Single Substitutions in a Nanobody Directed at a Putative Quinol Monooxygenase

The target is a putative quinol monooxygenase from Xanthobacter; the sequence used may be one domain of the full protein. The binder is a nanobody, a single antibody domain that contacts its target mainly through three loops, CDR1, CDR2 and CDR3. Both chains are numbered sequentially from their first residue.

Target sequence: MSAAPLTVIAIITAKEGQEAALRALQEKLVVETRAEDGCLRYELNQSLDDGRILIFVEIWETEEKWRAHIDGGALANFAAAGGRELIAERVIHRMALVA

Starting binder sequence: EVQLLESGGGLVQAGDSLRLSCAASGRTYSIDAMGWFRQAPGKEREFVAAINFSGTKTYYADSVKGRFTISRDNAKNTVYLQMNSLKPEDTAIYYCAALKFYQPGRPFPPENFDYWGQGTQVTVSS

A model of the two together, with the target as the first chain:
């Protein structure tokens, strides 16, 4: 049996005043990432309490597929468009499904 | 793949300043943080300073806080370590290091870093 899918929670805080610009680039990132091999779920969520907080909920077939995404073209395009310069903080949690 | 190239080391007198540089090349968009470690003869490699990719968070070992400043140039994929008020105990090989994903609030153990430079010698004479 293959290993269970990998869940990833990425918590992104936009630089102050940059949340709309960041979200726009992240929406393009979602479209491109969903086409990547092994991507089972890739959803962008914005906090209703603090609009600078943008959270990806991701499910990948394997950790290897997720690590390929980290080095992949979708994130390269996001970076080339200036997306990394709009982020104040990024926290990534690799998760095991418990229940 | 990411490659890290340090420069700026040398021999200086106590009280002097030096600036180290670390240029990153390759898939630099996958780097989440960069920093500096140092290793004196007969001692373990120890954390000196780190900076996240956006430059909004910096971290320092207690032994260098107030004397060393880490910074980055977004356009050049380059991280700097400005070392002021150097002491003989700062003598070491200084290594640039980078990691692909960072967990805030955690210590910076060397085993968490994915990429390492070759090191640059800093010698501070009394």
């Amino acid at each position: 049996m293959s290993a269970a899918p990998l869940t990833v929670i990425a918590i992104i805080t936009a630089k102050e005043g940059q949340e709309a610009a960041l979200r726009a680039l992240q929406e393009k990132l979602v479209v491109e990432t969903r086409a990547e091999d092994g991507c089972l779920r890739y959803e962008l969520n914005q906090s209703l309490d603090d609009g600078r907080i943008l959270i990806f909920v991701e499910i990948w077939e394997t950790e290897e597929k997720w690590r390929a995404h980290i080095d992949g073209g979708a994130l390269a395009n996001f970076a080339a468009a200036g997306g990394r310069e709009l982020i104040a903080e990024r926290v990534i949690h690799r998760m095991a499904l418990v229940a | 793949e990411v490659q890290l190239l340090e420069s700026g080391g040398g021999l200086v007198q106590a009280g002097d300043s030096l600036r180290l540089s670390c240029a990153a090349s390759g898939r630099t968009y996958s780097i989440d943080a960069m920093g500096w470690f140092r290793q004196a003869p007969g001692k373990e490699r120890e954390f000196v300073a780190a900076i996240n990719f956006s430059g909004t968070k910096t971290y320092y070992a207690d032994s260098v806080k107030g004397r060393f400043t880490i910074s980055r140039d977004n356009a050049k994929n380059t991280v700097y370590l400005q070392m002021n008020s150097l002491k003989p105990e700062d003598t070491a090989i200084y290594y640039c290091a980078a990691l692909k994903f960072y967990q805030p609030g955690r210590p910076f153990p060397p085993e968490n870093f994915d990429y390492w430079g070759q090191g640059t010698q800093v010698t501070v004479s009394s």

The site on the target combines helical residues (W66, R67, I70, D71, L75, A76, A79, R84), a strand running from A88 to R94, and the loop residues G72 and I87. It offers greasy surface, several arginines and one prominent acid, D71. Every structure and every effect on binding described here comes from a prediction model, not from a laboratory measurement.

In the starting model, CDR1 of the binder lies along the helices: R27 pairs with target D71, Y29 packs over D71, L75, A76 and A79, and D32 forms a salt bridge with target R90. CDR2 covers R84 to R90 through F53, S54 and T56. CDR3 places K100 near D71, F101 against W66, I92 and R94, and P104 on V91. Each variant below is built on the current lead, which at first is this starting design.

Variant 1 carries F53Y in CDR2. The binder's F53 packs against target residues R84, I87 and R90. Once F53Y is made, the interaction with the target is predicted to be weakened, and the starting design stays the lead. The model finds no reliable placement for Y53. The two side chains differ only by a hydroxyl, so the added polar group is probably poorly accommodated here.

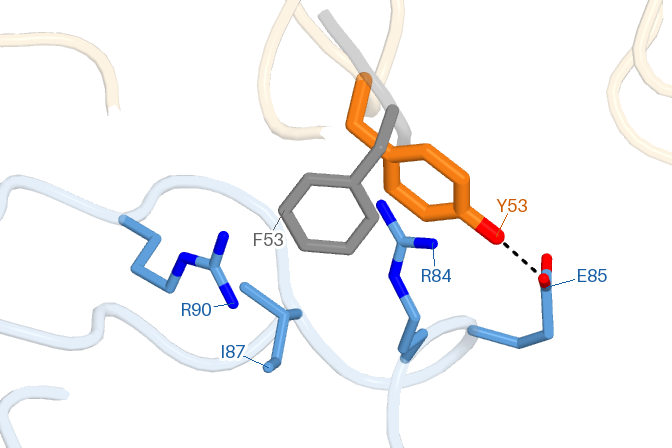
Close-up of F53Y with target residues R84, E85, I87 and R90; the old side chain is gray, the new one orange and the target's residues blue. Dashes in these pictures mark polar contacts in a single prediction; the description keeps to bonds found in a majority of the models.

Variant 2 carries T56F, also in CDR2. The T56 side chain hydrogen-bonds to the backbone of target A88 and packs on the same residue. Predicted standing of T56F against the current lead: it roughly matches it, and the lead is unchanged. F56 still packs on A88 but cannot make the hydrogen bond. Elsewhere, binder S30 now packs on I70, and binder N74 hydrogen-bonds to E85. The larger hydrophobic surface and these new contacts may offset the lost bond.

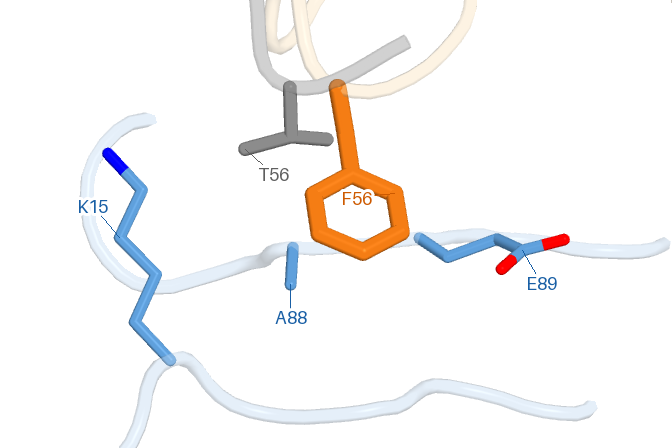
Close-up of T56F with target residues K15, A88 and E89.

Variant 3 carries I31D in CDR1. I31 touches the target through its backbone, which hydrogen-bonds to R84. Computationally, the binder carrying I31D compares unfavorably with the current lead, which is retained. D31 has no dependable position in the model, and the R84 contact is no longer seen. An acid near an arginine might look attractive, but swapping a greasy side chain for a charged one probably disturbs this part of the loop.

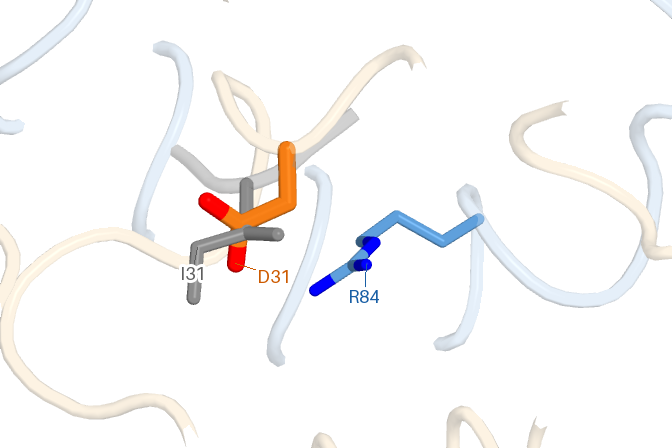
Close-up of I31D with target residue R84.

Variant 4 carries Q103N in CDR3. Q103 sits at the edge of the interface, with only marginal contact to target residues I92 and H93. The affinity of the Q103N variant for the target is estimated to be higher than that of the current lead, so N103 is carried forward. The N103 side chain hydrogen-bonds to the backbone of I92 and also to H93. Asparagine keeps the amide group on a shorter chain, which seems to suit the distance to this strand.

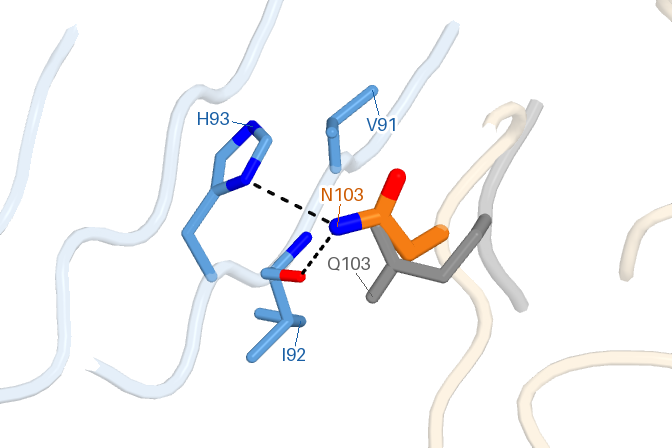
Close-up of Q103N with target residues V91, I92 and H93.

Variant 5 carries Y115R, near the end of CDR3. Y115 makes slight contact with target D71. With Y115R, the binder may well bind the target less avidly, according to the model, and the lead keeps Y115. R115 makes no lasting contact with the target. S30 gains packing on D71, while Y29 loses its packing on A79 and S54 loses its packing on A88. Placing a positive charge near an acid is evidently not sufficient by itself, and the loss of the aromatic ring may unsettle neighboring residues.

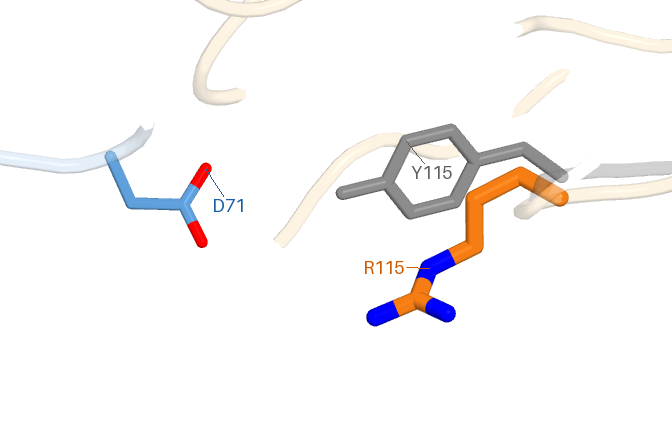
Close-up of Y115R with target residue D71.

Variant 6 carries R27K in CDR1. In the current lead, R27 packs against target D71. Once R27K is made, the interaction with the target is predicted to be strengthened, and K27 joins N103 in the lead. The K27 side chain hydrogen-bonds to the backbone of D71. Lysine preserves the positive charge beside this acid, and its slimmer end group may fit more easily.

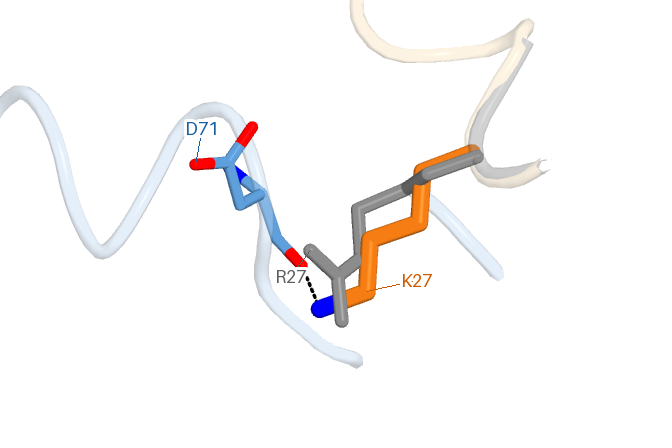
Close-up of R27K with target residue D71.

Variant 7 carries T56E, returning to the CDR2 position where threonine both packs on target A88 and hydrogen-bonds to its backbone. Predicted standing of T56E against the current lead: it falls below it, and T56 is kept. E56 still packs on A88, but the hydrogen bond is gone. F56 lost that same bond at no clear cost, so the bond alone is a doubtful explanation; the new negative charge, close to target E89, may contribute.

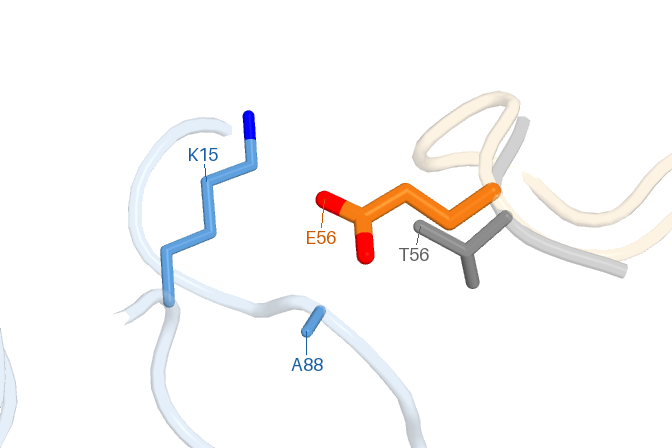
Close-up of T56E with target residues K15 and A88.

Variant 8 carries F101N in CDR3. F101 packs against target residues W66, I92 and R94, linking the helical and strand parts of the site. Computationally, the binder carrying F101N compares very unfavorably with the current lead, which keeps F101. N101 makes only faint contact with the same three residues, and N103 loses its hydrogen bond to H93. A small polar side chain probably cannot replace the broad hydrophobic surface of phenylalanine.

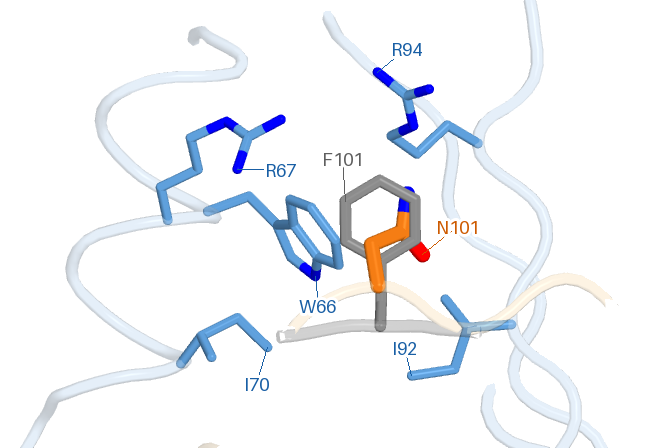
Close-up of F101N with target residues W66, R67, I70, I92 and R94.

Variant 9 carries Y29R in CDR1. The Y29 side chain hydrogen-bonds to the backbone of target D71 and packs on D71, L75, A76 and A79, while its backbone hydrogen-bonds to R84. The affinity of the Y29R variant for the target is estimated to be far lower than that of the current lead, and Y29 remains. The model cannot place R29 with confidence. D71 might attract an arginine, but most of this pocket is small and greasy, which likely favors an aromatic ring over a charged chain.

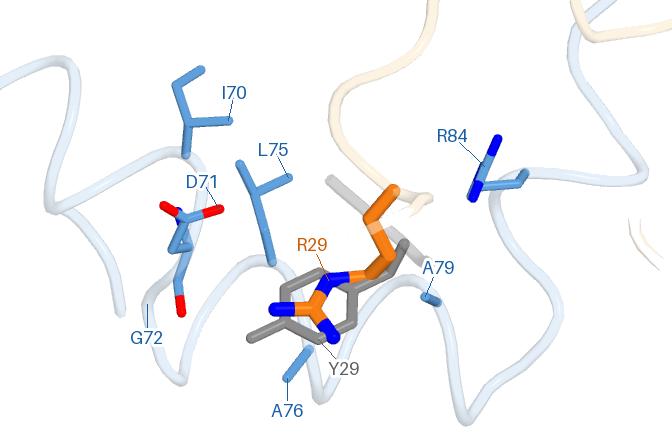
Close-up of Y29R with target residues I70, D71, G72, L75, A76, A79 and R84.

Variant 10 carries S54G in CDR2. The S54 side chain hydrogen-bonds to the backbone of target A88 and packs on that residue. With S54G, the binder may well bind the target much less avidly, by the model's estimate, and the lead keeps S54. G54 has no well-defined position against the target. Glycine has no side chain with which to make the hydrogen bond, and its flexibility may also loosen the loop.

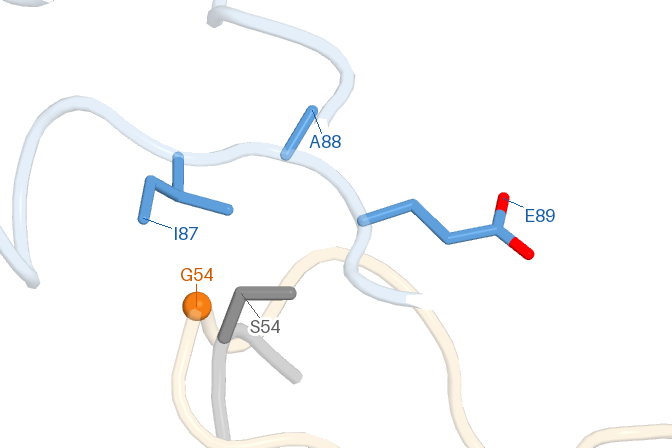
Close-up of S54G with target residues I87, A88 and E89.

Variant 11 carries P109V in CDR3. P109 makes no lasting contact with the target. Once P109V is made, the interaction with the target is predicted to be greatly strengthened, and V109 joins K27 and N103 in the lead. V109 does not touch the target either, so the contacts leave the gain unexplained. Valine restrains the backbone less than proline does, so an indirect effect on the shape of CDR3 is possible.

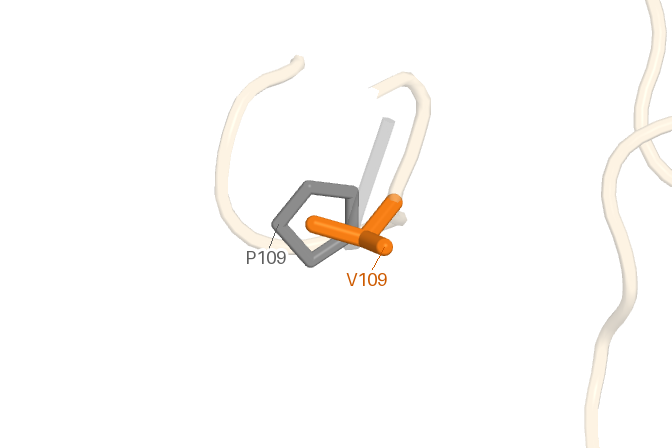
Close-up of P109V, with no target residue close enough to be drawn.

Variant 12 carries I31L, at the CDR1 position whose backbone hydrogen-bonds to target R84. Predicted standing of I31L against the current lead: it is about level with it, and I31 is retained. L31 makes the same backbone hydrogen bond to R84. Isoleucine and leucine are similar in size and equally greasy, which probably explains why little changes.

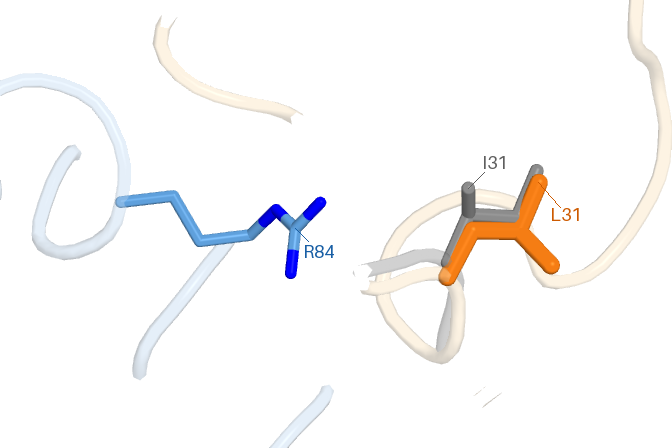
Close-up of I31L with target residue R84.

Variant 13 carries S54Y, at the CDR2 position where serine packs on target A88 and hydrogen-bonds to its backbone. Computationally, the binder carrying S54Y compares unfavorably with the current lead, which is unchanged. Y54 packs on I87, A88, E89 and R90, and the backbone of binder T28 gains a hydrogen bond to R84. In exchange, the serine's hydrogen bond disappears, F53 loses its packing on I87 and R90, and T56 loses its packing on A88. The bulky ring probably takes space that its neighbors were using.

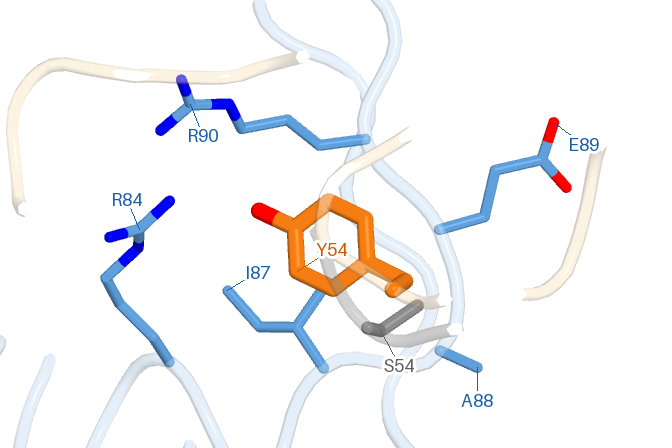
Close-up of S54Y with target residues R84, I87, A88, E89 and R90.

Variant 14 carries K57R in CDR2. K57 makes only fleeting contact with target E89. The affinity of the K57R variant for the target is estimated to be close to that of the current lead, and K57 stays. R57 forms a salt bridge with E89. Both residues are positively charged, so the more definite pairing may add little to an attraction already present.

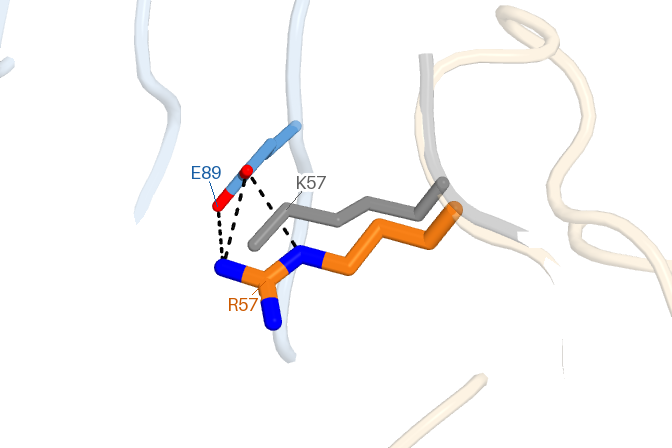
Close-up of K57R with target residue E89.

Variant 15 carries F101L, at the CDR3 position where phenylalanine packs on target residues W66, I92 and R94. With F101L, the binder may well bind the target much less avidly, as modelled, and F101 is kept. L101 packs on W66 alone. S30 and K100 lose their packing on I70, and the backbone hydrogen bond between binder Y102 and target I92 is lost. Leucine is greasy but has no flat ring, and probably cannot span the same surface.

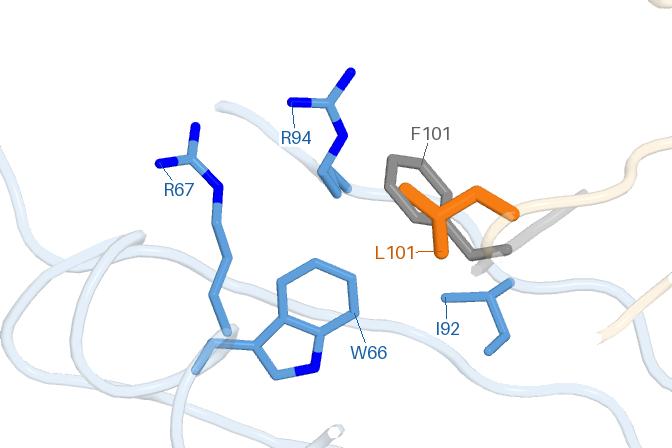
Close-up of F101L with target residues W66, R67, I92 and R94.

Variant 16 carries F101I at the same position, where the phenylalanine of the lead still touches W66, I92 and R94 of the target. Once F101I is made, the interaction with the target is predicted to be severely undermined, and the lead is unchanged. I101 packs on W66, I70 and I92 but not on R94. Since this side chain keeps much of the greasy contact, the missing aromatic ring is a likelier cause than a lack of hydrophobicity.

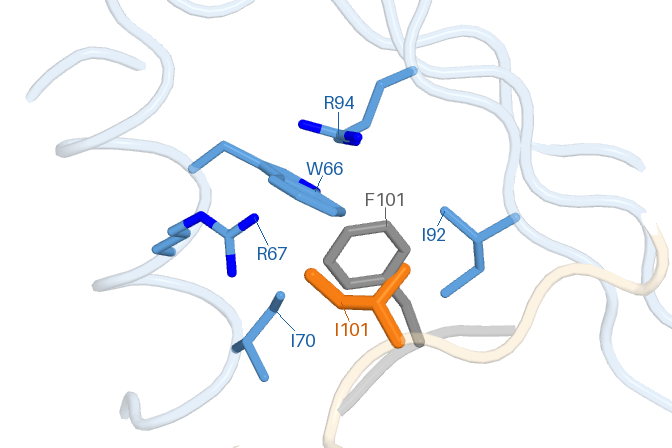
Close-up of F101I with target residues W66, R67, I70, I92 and R94.

The overall best design is therefore the lead established by variant 11, which combines Q103N, R27K and P109V. It is predicted to bind far better than the starting design, and its modelled interface is confident.

Final binder sequence: EVQLLESGGGLVQAGDSLRLSCAASGKTYSIDAMGWFRQAPGKEREFVAAINFSGTKTYYADSVKGRFTISRDNAKNTVYLQMNSLKPEDTAIYYCAALKFYNPGRPFVPENFDYWGQGTQVTVSS

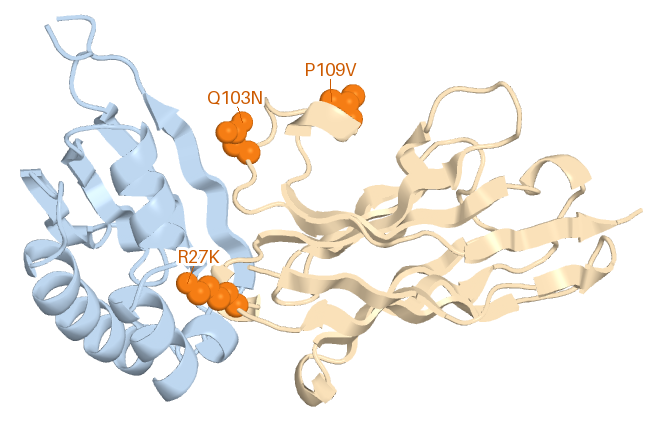
The whole final complex, with the target pale blue, the binder pale orange and the side chains that differ from the start shown as orange spheres.

The predictions favor a binder that meets this target with two aromatic anchors. Position 101 needs phenylalanine, set against W66, I92 and R94; asparagine, leucine and isoleucine all cost heavily there. Position 29 favors tyrosine over D71, L75, A76 and A79, and arginine is a poor substitute. Position 53 favors phenylalanine over even the closely related tyrosine.

Around these anchors, small and well-matched polar groups appear to matter. Position 54 favors serine, which reaches the backbone of A88: glycine offers too little and tyrosine crowds its neighbors. Position 103 favors asparagine facing I92 and H93, and position 27 favors lysine beside D71. Position 56 tolerates threonine or phenylalanine but not glutamate, position 31 accepts isoleucine or leucine but not aspartate, and position 57 accepts either lysine or arginine near E89.

Charge is worth adding with care. Arginine at position 115 does not profit from nearby D71, and binder R106 lies close to target R94, a like-charged pair that remains untested. Finally, valine at position 109 shows that a residue without target contact can have a large predicted effect, for reasons the modelled contacts do not reveal.